User: How can a small helical protein cover a greasy patch while also satisfying the lysines and arginine around it? That is the problem posed by this site on a TerB family tellurite resistance protein from an Anaerolineales bacterium.

Target sequence: MKNPTVVRVTTLSVLTSLVDGQATADELDIMSREISSVFGVAEEEVRGFAQKLTDVYQKKNIAANPVALVKQGQSALGALSGRDRTKTMEIARKVANSGGLEVSEATFLDNLAQYVSRYRR

Starting minibinder, 68 residues: MSEEEIKEKVKELEEEFKELAKELPNPDLLDFLLDFIKVEMEIDGDNSPEAYKEALEDAIIILEYFVS

Predicted complex (target, then binder):
């Protein structure tokens, strides 16, 4: 994976999938398909990177650290254009909705949406 | 592992990170990795050599994916 925009977009979807402690296969499928479609990158390349990030974050147990989840999410969004941030948030909401939206996922995404609305180019 | 052994391992990991980072195709990928390290260290709530060692180990796993 060598596209920095796709790296950051994928990172946010992975963090979203991990808010409840474990990413599901359905969430992985949805983020891989959506990111591939929106950014024109091979679905397998997105899937491979998303799985690697999931493995790293799960080993560190990031889900137990809500502050770290939000900080990683803010960092991922910070270098994106406003348009790419909007697309990123839309994809992350689709990932969150795939198994029914949990309160923790909604709270996480709302915090990041507020960050995006305040952070201008 | 003793504190001295951890610091020696950190030095080795920093050298490995620096050598691999020379092959990054885009400087924003380095910025991503540096931010990743910073946040991972904050998970432990300190700046200990052990926290830094673990953050470097994880960052190198991702960095290898970027340069492979």
């Amino acid at each position: 994976m060598k596209n920095p925009t796709v790296v950051r977009v994928t990172t946010l979807s992975v963090l979203t999938s991990l808010v409840d402690g474990q990413a599901t296969a359905d969430e992985l499928d949805i983020m891989s398909r959506e990111i591939s479609s929106v950014f024109g990158v091979a679905e397998e390349e997105v899937r491979g990177f998303a799985q690697k990030l999931t493995d790293v974050y799960q080993k560190k147990n990031i889900a137990a650290n809500p502050v770290a989840l939000v900080k990683q999410g803010q960092s991922a969004l910070g270098a994106l254009s406003g348009r790419d941030r909007t697309k990123t948030m839309e994809i992350a909401r689709k990932v969150a909705n795939s198994g029914g939206l949990e309160v923790s996922e909604a709270t996480f995404l709302d915090n990041l949406a507020q960050y995006v609305s305040r952070y201008r180019r | 592992m003793s504190e001295e052994e951890i610091k020696e391992k950190v030095k080795e990991l920093e050298e490995e990170f620096k050598e691999l980072a020379k092959e990054l195709p885009n400087p924003d990928l380095l910025d991503f990795l540096l931010d990743f390290i910073k946040v991972e260290m904050e998970i432990d709530g300190d700046n200990s050599p052990e926290a830094y060692k673990e953050a470097l180990e994880d960052a190198i796993i991702i960095l290898e994916y970027f340069v492979s």

Reply: The binder meets the site mainly with its second and third helices. Every structure and binding outcome here is a computational estimate, with no measurement behind it. Each variant is built on the running best, initially the starting design, and compared with it. Mutations always refer to the binder.

User: Does V39F+D58M strengthen or weaken the complex?

Reply: It is predicted to weaken it greatly. Binder V39 nestles against target A68, K71 and Q72, while binder D58 forms a salt bridge with target K59. The variant cannot be placed reliably, so crowding and a lost charge pair are only possible causes.

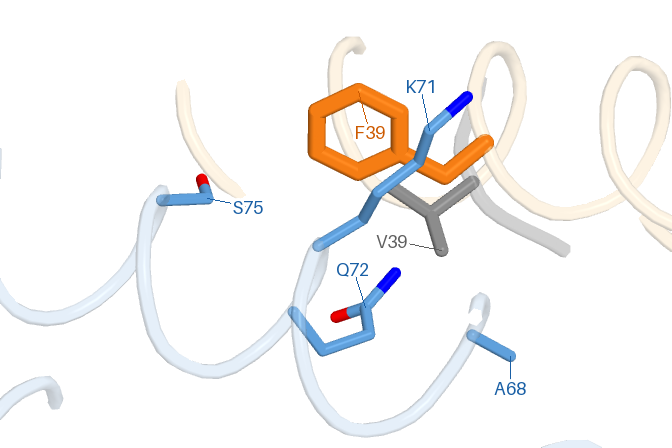
V39F near target A68, K71 and Q72, with the old side chain gray, the new one orange and target residues blue. Dashes in these pictures mark polar contacts in a single prediction; the text follows the consensus of the predictions, so the two can differ.

User: Would D31W+D35S+I43L make a stronger or weaker binder?

Reply: A much weaker one, as modelled. W31 finds no lasting partner, S35 keeps the hydrogen bond to target S75, and L43 still meets target I62 and A68, adding N65. Contacts with target K2, P4 and R8 fall away elsewhere, but the local changes explain little.

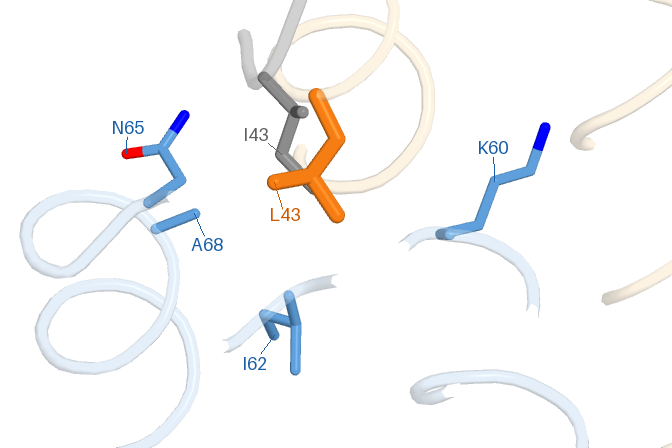
I43L beside target I62, N65 and A68.

User: Could D28K+F66V give a tighter hold?

Reply: Yes, the predicted hold is tighter, and this becomes the running best. Position 28 trades its salt bridge with target R8 for a backbone hydrogen bond and reaches target A79. The smaller V66 retains the nonpolar contacts with target V7 and F49. Neither mutation can be credited alone.

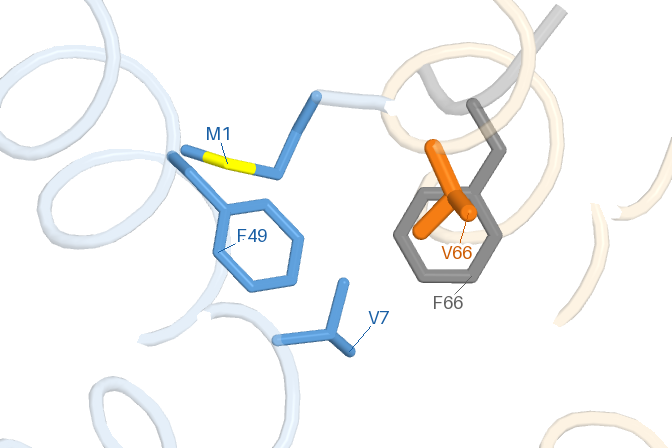
F66V with target M1, V7 and F49.

User: Does D35S+V67L raise, lower or preserve binding?

Reply: It lowers computed binding sharply. S35 still hydrogen-bonds to target S75, though without aspartate's packing, and position 67 only grazes target K2 either way. Binder P25 also loses target K2. These small shifts hardly explain the drop.

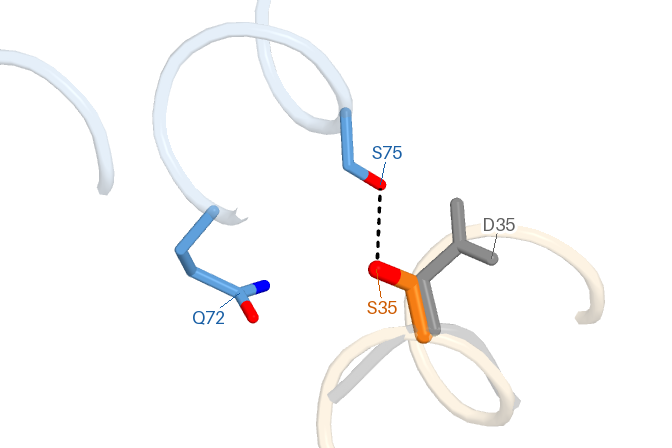
D35S beside target Q72 and S75.

User: How does F32L+E40K+D58H alter the interaction?

Reply: The predicted interaction is greatly diminished, with no dependable bound arrangement. Beforehand, F32 lies against target T11, S75 and A76, while E40 and D58 meet target K60 and K59. Removing acids and adding a lysine beside those lysines plausibly spoils the charge match.

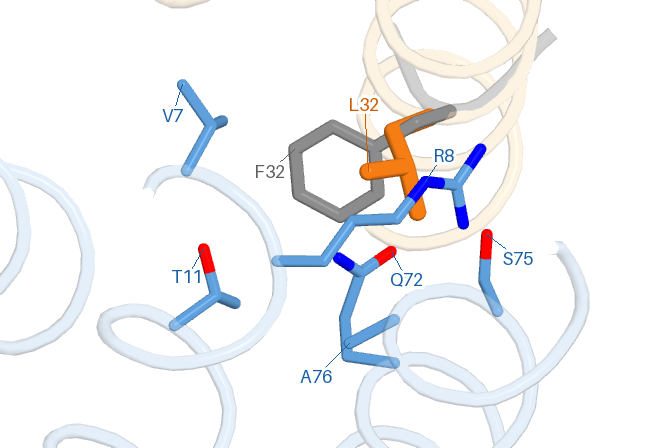
F32L near target T11, S75 and A76, with the variant laid onto the earlier design's pose.

User: Does P25W+Y65G strengthen the complex or weaken it?

Reply: It weakens the modelled complex severely. W25 fails to keep proline's contacts with target K2 and P4. Y65 covers target G48, F49 and K52 and hydrogen-bonds to the F49 backbone, whereas glycine scarcely reaches that surface and may also loosen the helix.

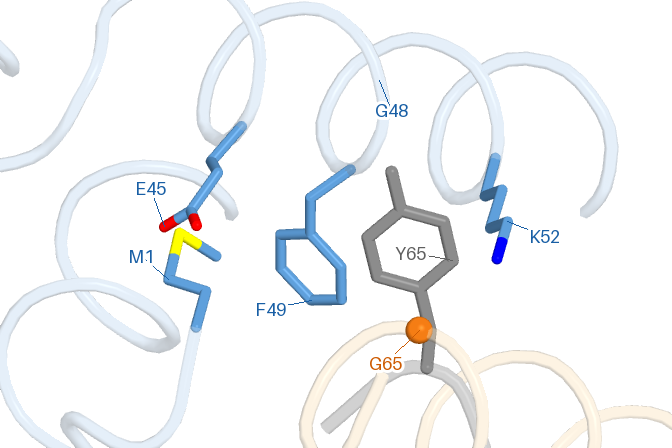
Y65G with target M1, G48, F49 and K52.

User: With I61E+V66F, would you call the binder stronger or weaker?

Reply: Stronger, by prediction, and both mutations enter the running best. Where I61 simply rests on target K52, E61 also touches V56 and forms salt bridges with K52 and K59. The restored F66 adds target M1 to V7 and F49. Better charge pairing and fuller packing could both contribute.

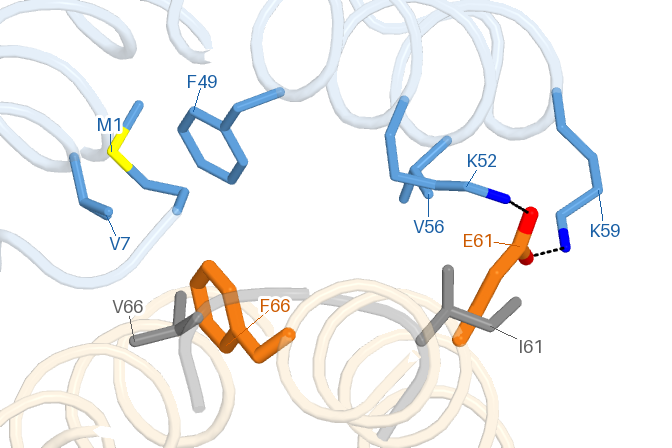
V66F and I61E with target M1, V7, F49, K52, V56 and K59.

User: Might F32I+E61W tighten the hold?

Reply: No, a far looser hold is expected. I32 keeps target V7 and R8 and adds P4, but misses F49. W61 spreads over target K52, D55 and V56, yet forfeits the salt bridges. The added bulk apparently cannot make up for these losses.

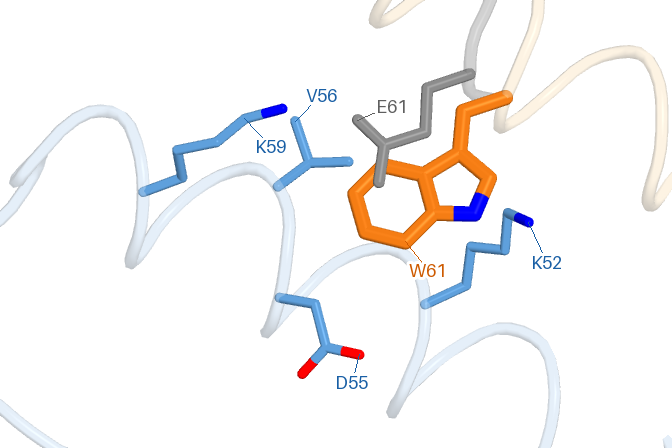
E61W beside target K52, D55, V56 and K59.

User: Is binding raised, lowered or preserved by E40M+E42I+D44Q?

Reply: Predicted binding is raised, making this the running best. M40 gives up a salt bridge with target K60 but lies along both K60 and Y57. I42 settles against target A68 and K71, where glutamate only skimmed K71. Q44 brushes target K60, whereas D44 had no steady partner. A lysine's stem is hydrocarbon, which may be why nonpolar side chains suit this edge.

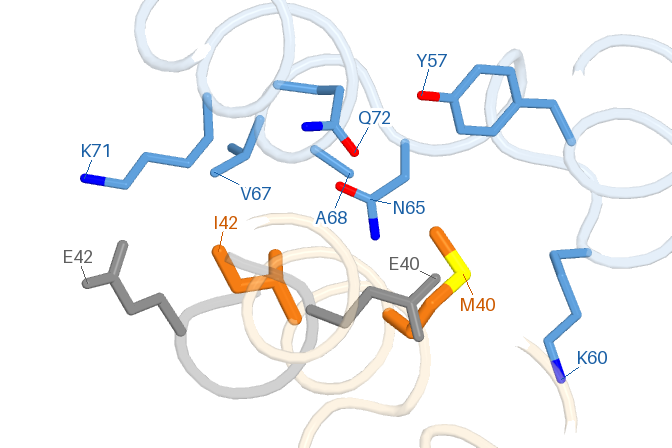
E40M and E42I with target Y57, K60, A68 and K71.

User: What does I42Q+F66R do to the interaction?

Reply: It is heavily diminished in the prediction. Q42 exchanges packing against target A68 and K71 for a hydrogen bond to K71. R66 abandons the nonpolar cluster of target M1, V7 and F49 and sits near K2, where like charges probably repel.

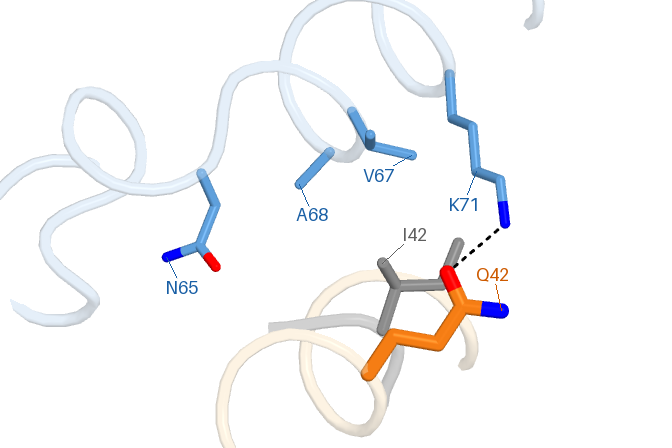
I42Q near target A68 and K71.

User: Is the complex strengthened or weakened by F36G+I42F?

Reply: Greatly weakened, as computed. G36 loses the ring's contact with target Y57, and F42 keeps target K71 but not A68. Binder D58 also loses its bridge to target K59. A gap at 36 and an oversized residue at 42 are both plausible causes.

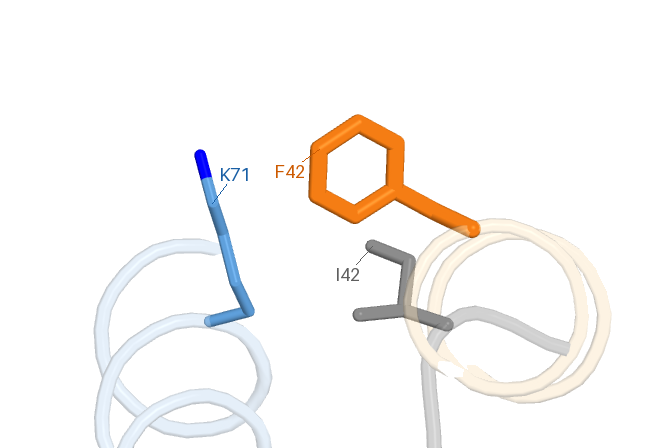
I42F beside target K71, with the old binder laid onto the new pose.

User: Would E54D+F66N leave a stronger or weaker binder?

Reply: A far weaker one is predicted. The shorter D54 loses the salt bridge to target K60, suggesting that reach matters as well as charge. Polar N66 retains target M1 but lets go of V7 and F49.

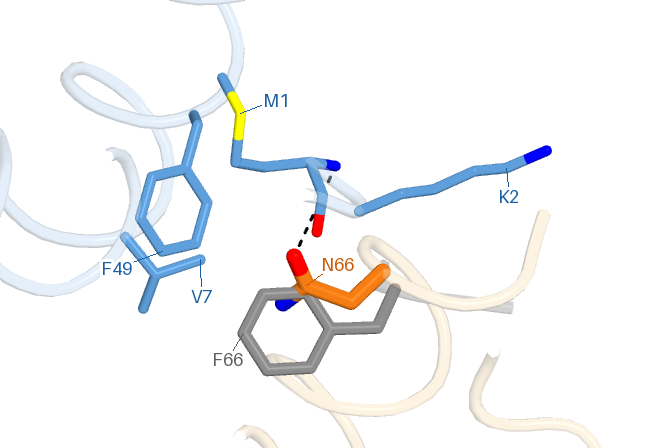
F66N with target M1, K2, V7 and F49.

User: Could D31E+F66L grip the target more tightly?

Reply: No, the modelled hold stays similar, so the running best is unchanged. Position 31 remains at the fringe of target R8. L66 loses target V7 but keeps M1 and F49, suggesting that another hydrophobic side chain can serve here.

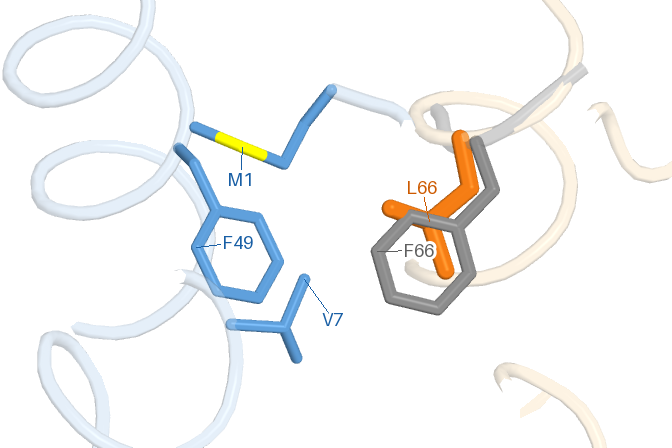
F66L with target M1, V7 and F49.

User: Does L29M+M40L+Y65K raise binding, lower it or preserve it?

Reply: It lowers predicted binding. M29 adds target K2 to P4 and V7, but L40 loses target Y57 and hardly reaches K60. K65 keeps target K52 and makes a backbone hydrogen bond with M1, yet lacks tyrosine's packing and hydrogen bonds at G48 and F49. The losses seem to outweigh the gains.

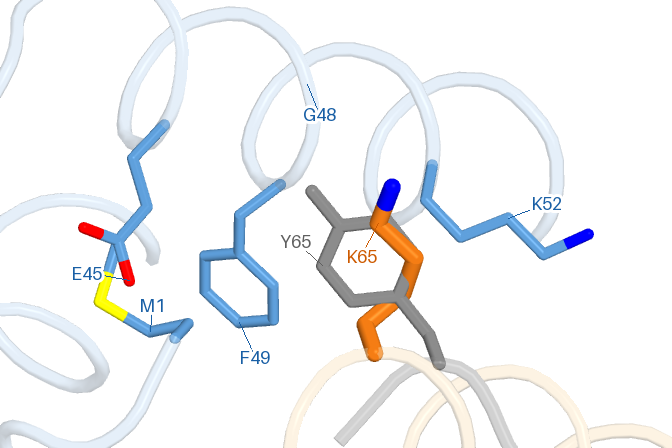
Y65K near target M1, G48, F49 and K52.

User: How does the interaction change with F32Q+I43R+E54Q?

Reply: It is expected to diminish steeply. Q32 hydrogen-bonds to the backbone of target P4 but loses T11 and F49. R43 gains hydrogen bonds too, while leaving target I62 and bringing positive charge beside K60. Neutral Q54 can no longer form a salt bridge with that lysine.

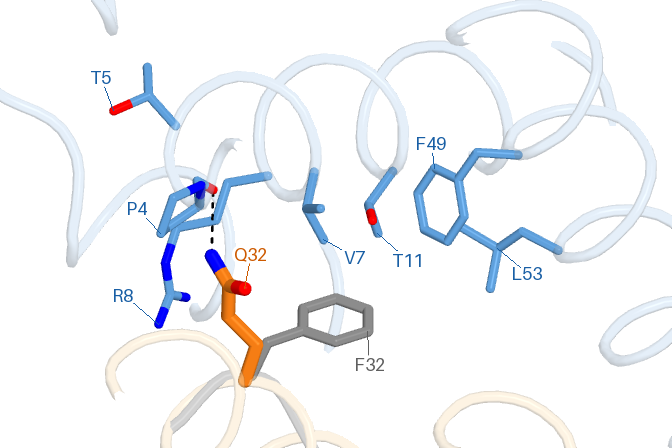
F32Q with target P4, V7, R8, T11 and F49.

User: Does L29Y+F32L+D35P strengthen or weaken the complex?

Reply: It weakens the predicted complex greatly. Y29 adds hydrogen bonds to the backbone of target M1 and N3, but L32 retains only target V7 among the ring's partners. P35 loses the salt bridge to target R8 and the hydrogen bond to S75, and proline may distort the helix.

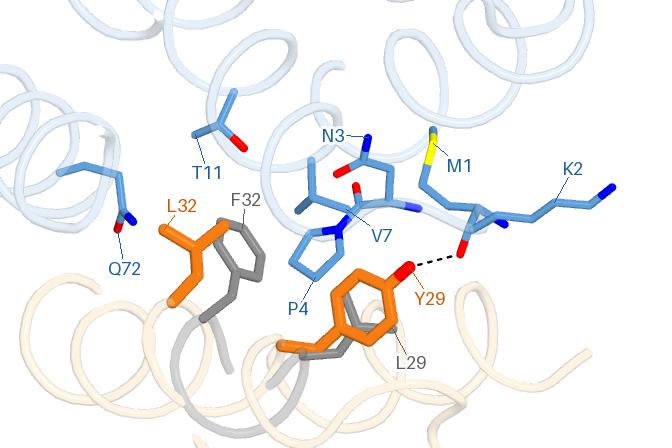
L29Y and F32L near target M1, N3, P4, V7 and T11.

User: Which design is best overall?

Reply: The one carrying D28K+E40M+E42I+D44Q+I61E, with position 66 back at phenylalanine. It is predicted to bind far better than the start, with a confidently modelled interface.

Final sequence: MSEEEIKEKVKELEEEFKELAKELPNPKLLDFLLDFIKVMMIIQGDNSPEAYKEALEDAIEILEYFVS

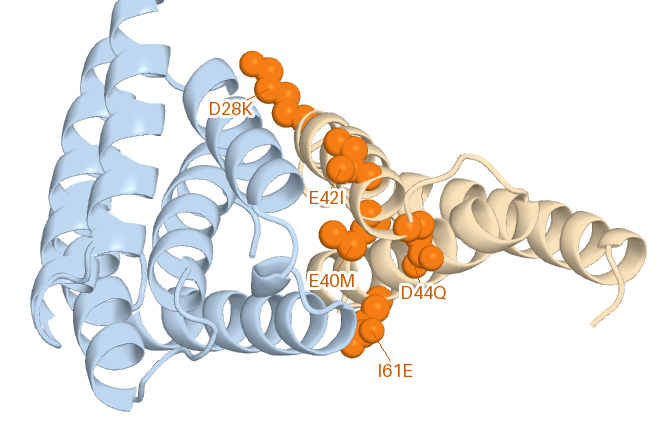
The whole final complex, with the target pale blue, the binder pale orange and side chains that differ from the start as orange spheres.

User: What does this target want from a binder?

Reply: The predictions favor a hydrophobic middle with acids along its rim, although the mutations come in groups, so each position's role is inferred. In the middle, they favor binder F32 against target V7, T11 and F49, binder F36 against target Y57, and binder Y65 over target G48 and F49. Position 66 suits a nonpolar side chain, with phenylalanine, leucine and valine all appearing workable. Binder V39, I42 and I43 cover the area around target A68, and binder M40 reaches target Y57.

At the rim, they favor binder E54, D58 and E61 facing target K52, K59 and K60, and binder D35 between target R8 and S75. They disfavor shortening or neutralizing those acids, replacing the rings at 32, 36 and 65, putting polar residues at 66 or bulky rings at 39 and 42, and introducing glycine or proline into the contact helices. Positive charge is tolerated at 28, but at 40, 43, 65 and 66 it appears only in variants predicted to bind more weakly.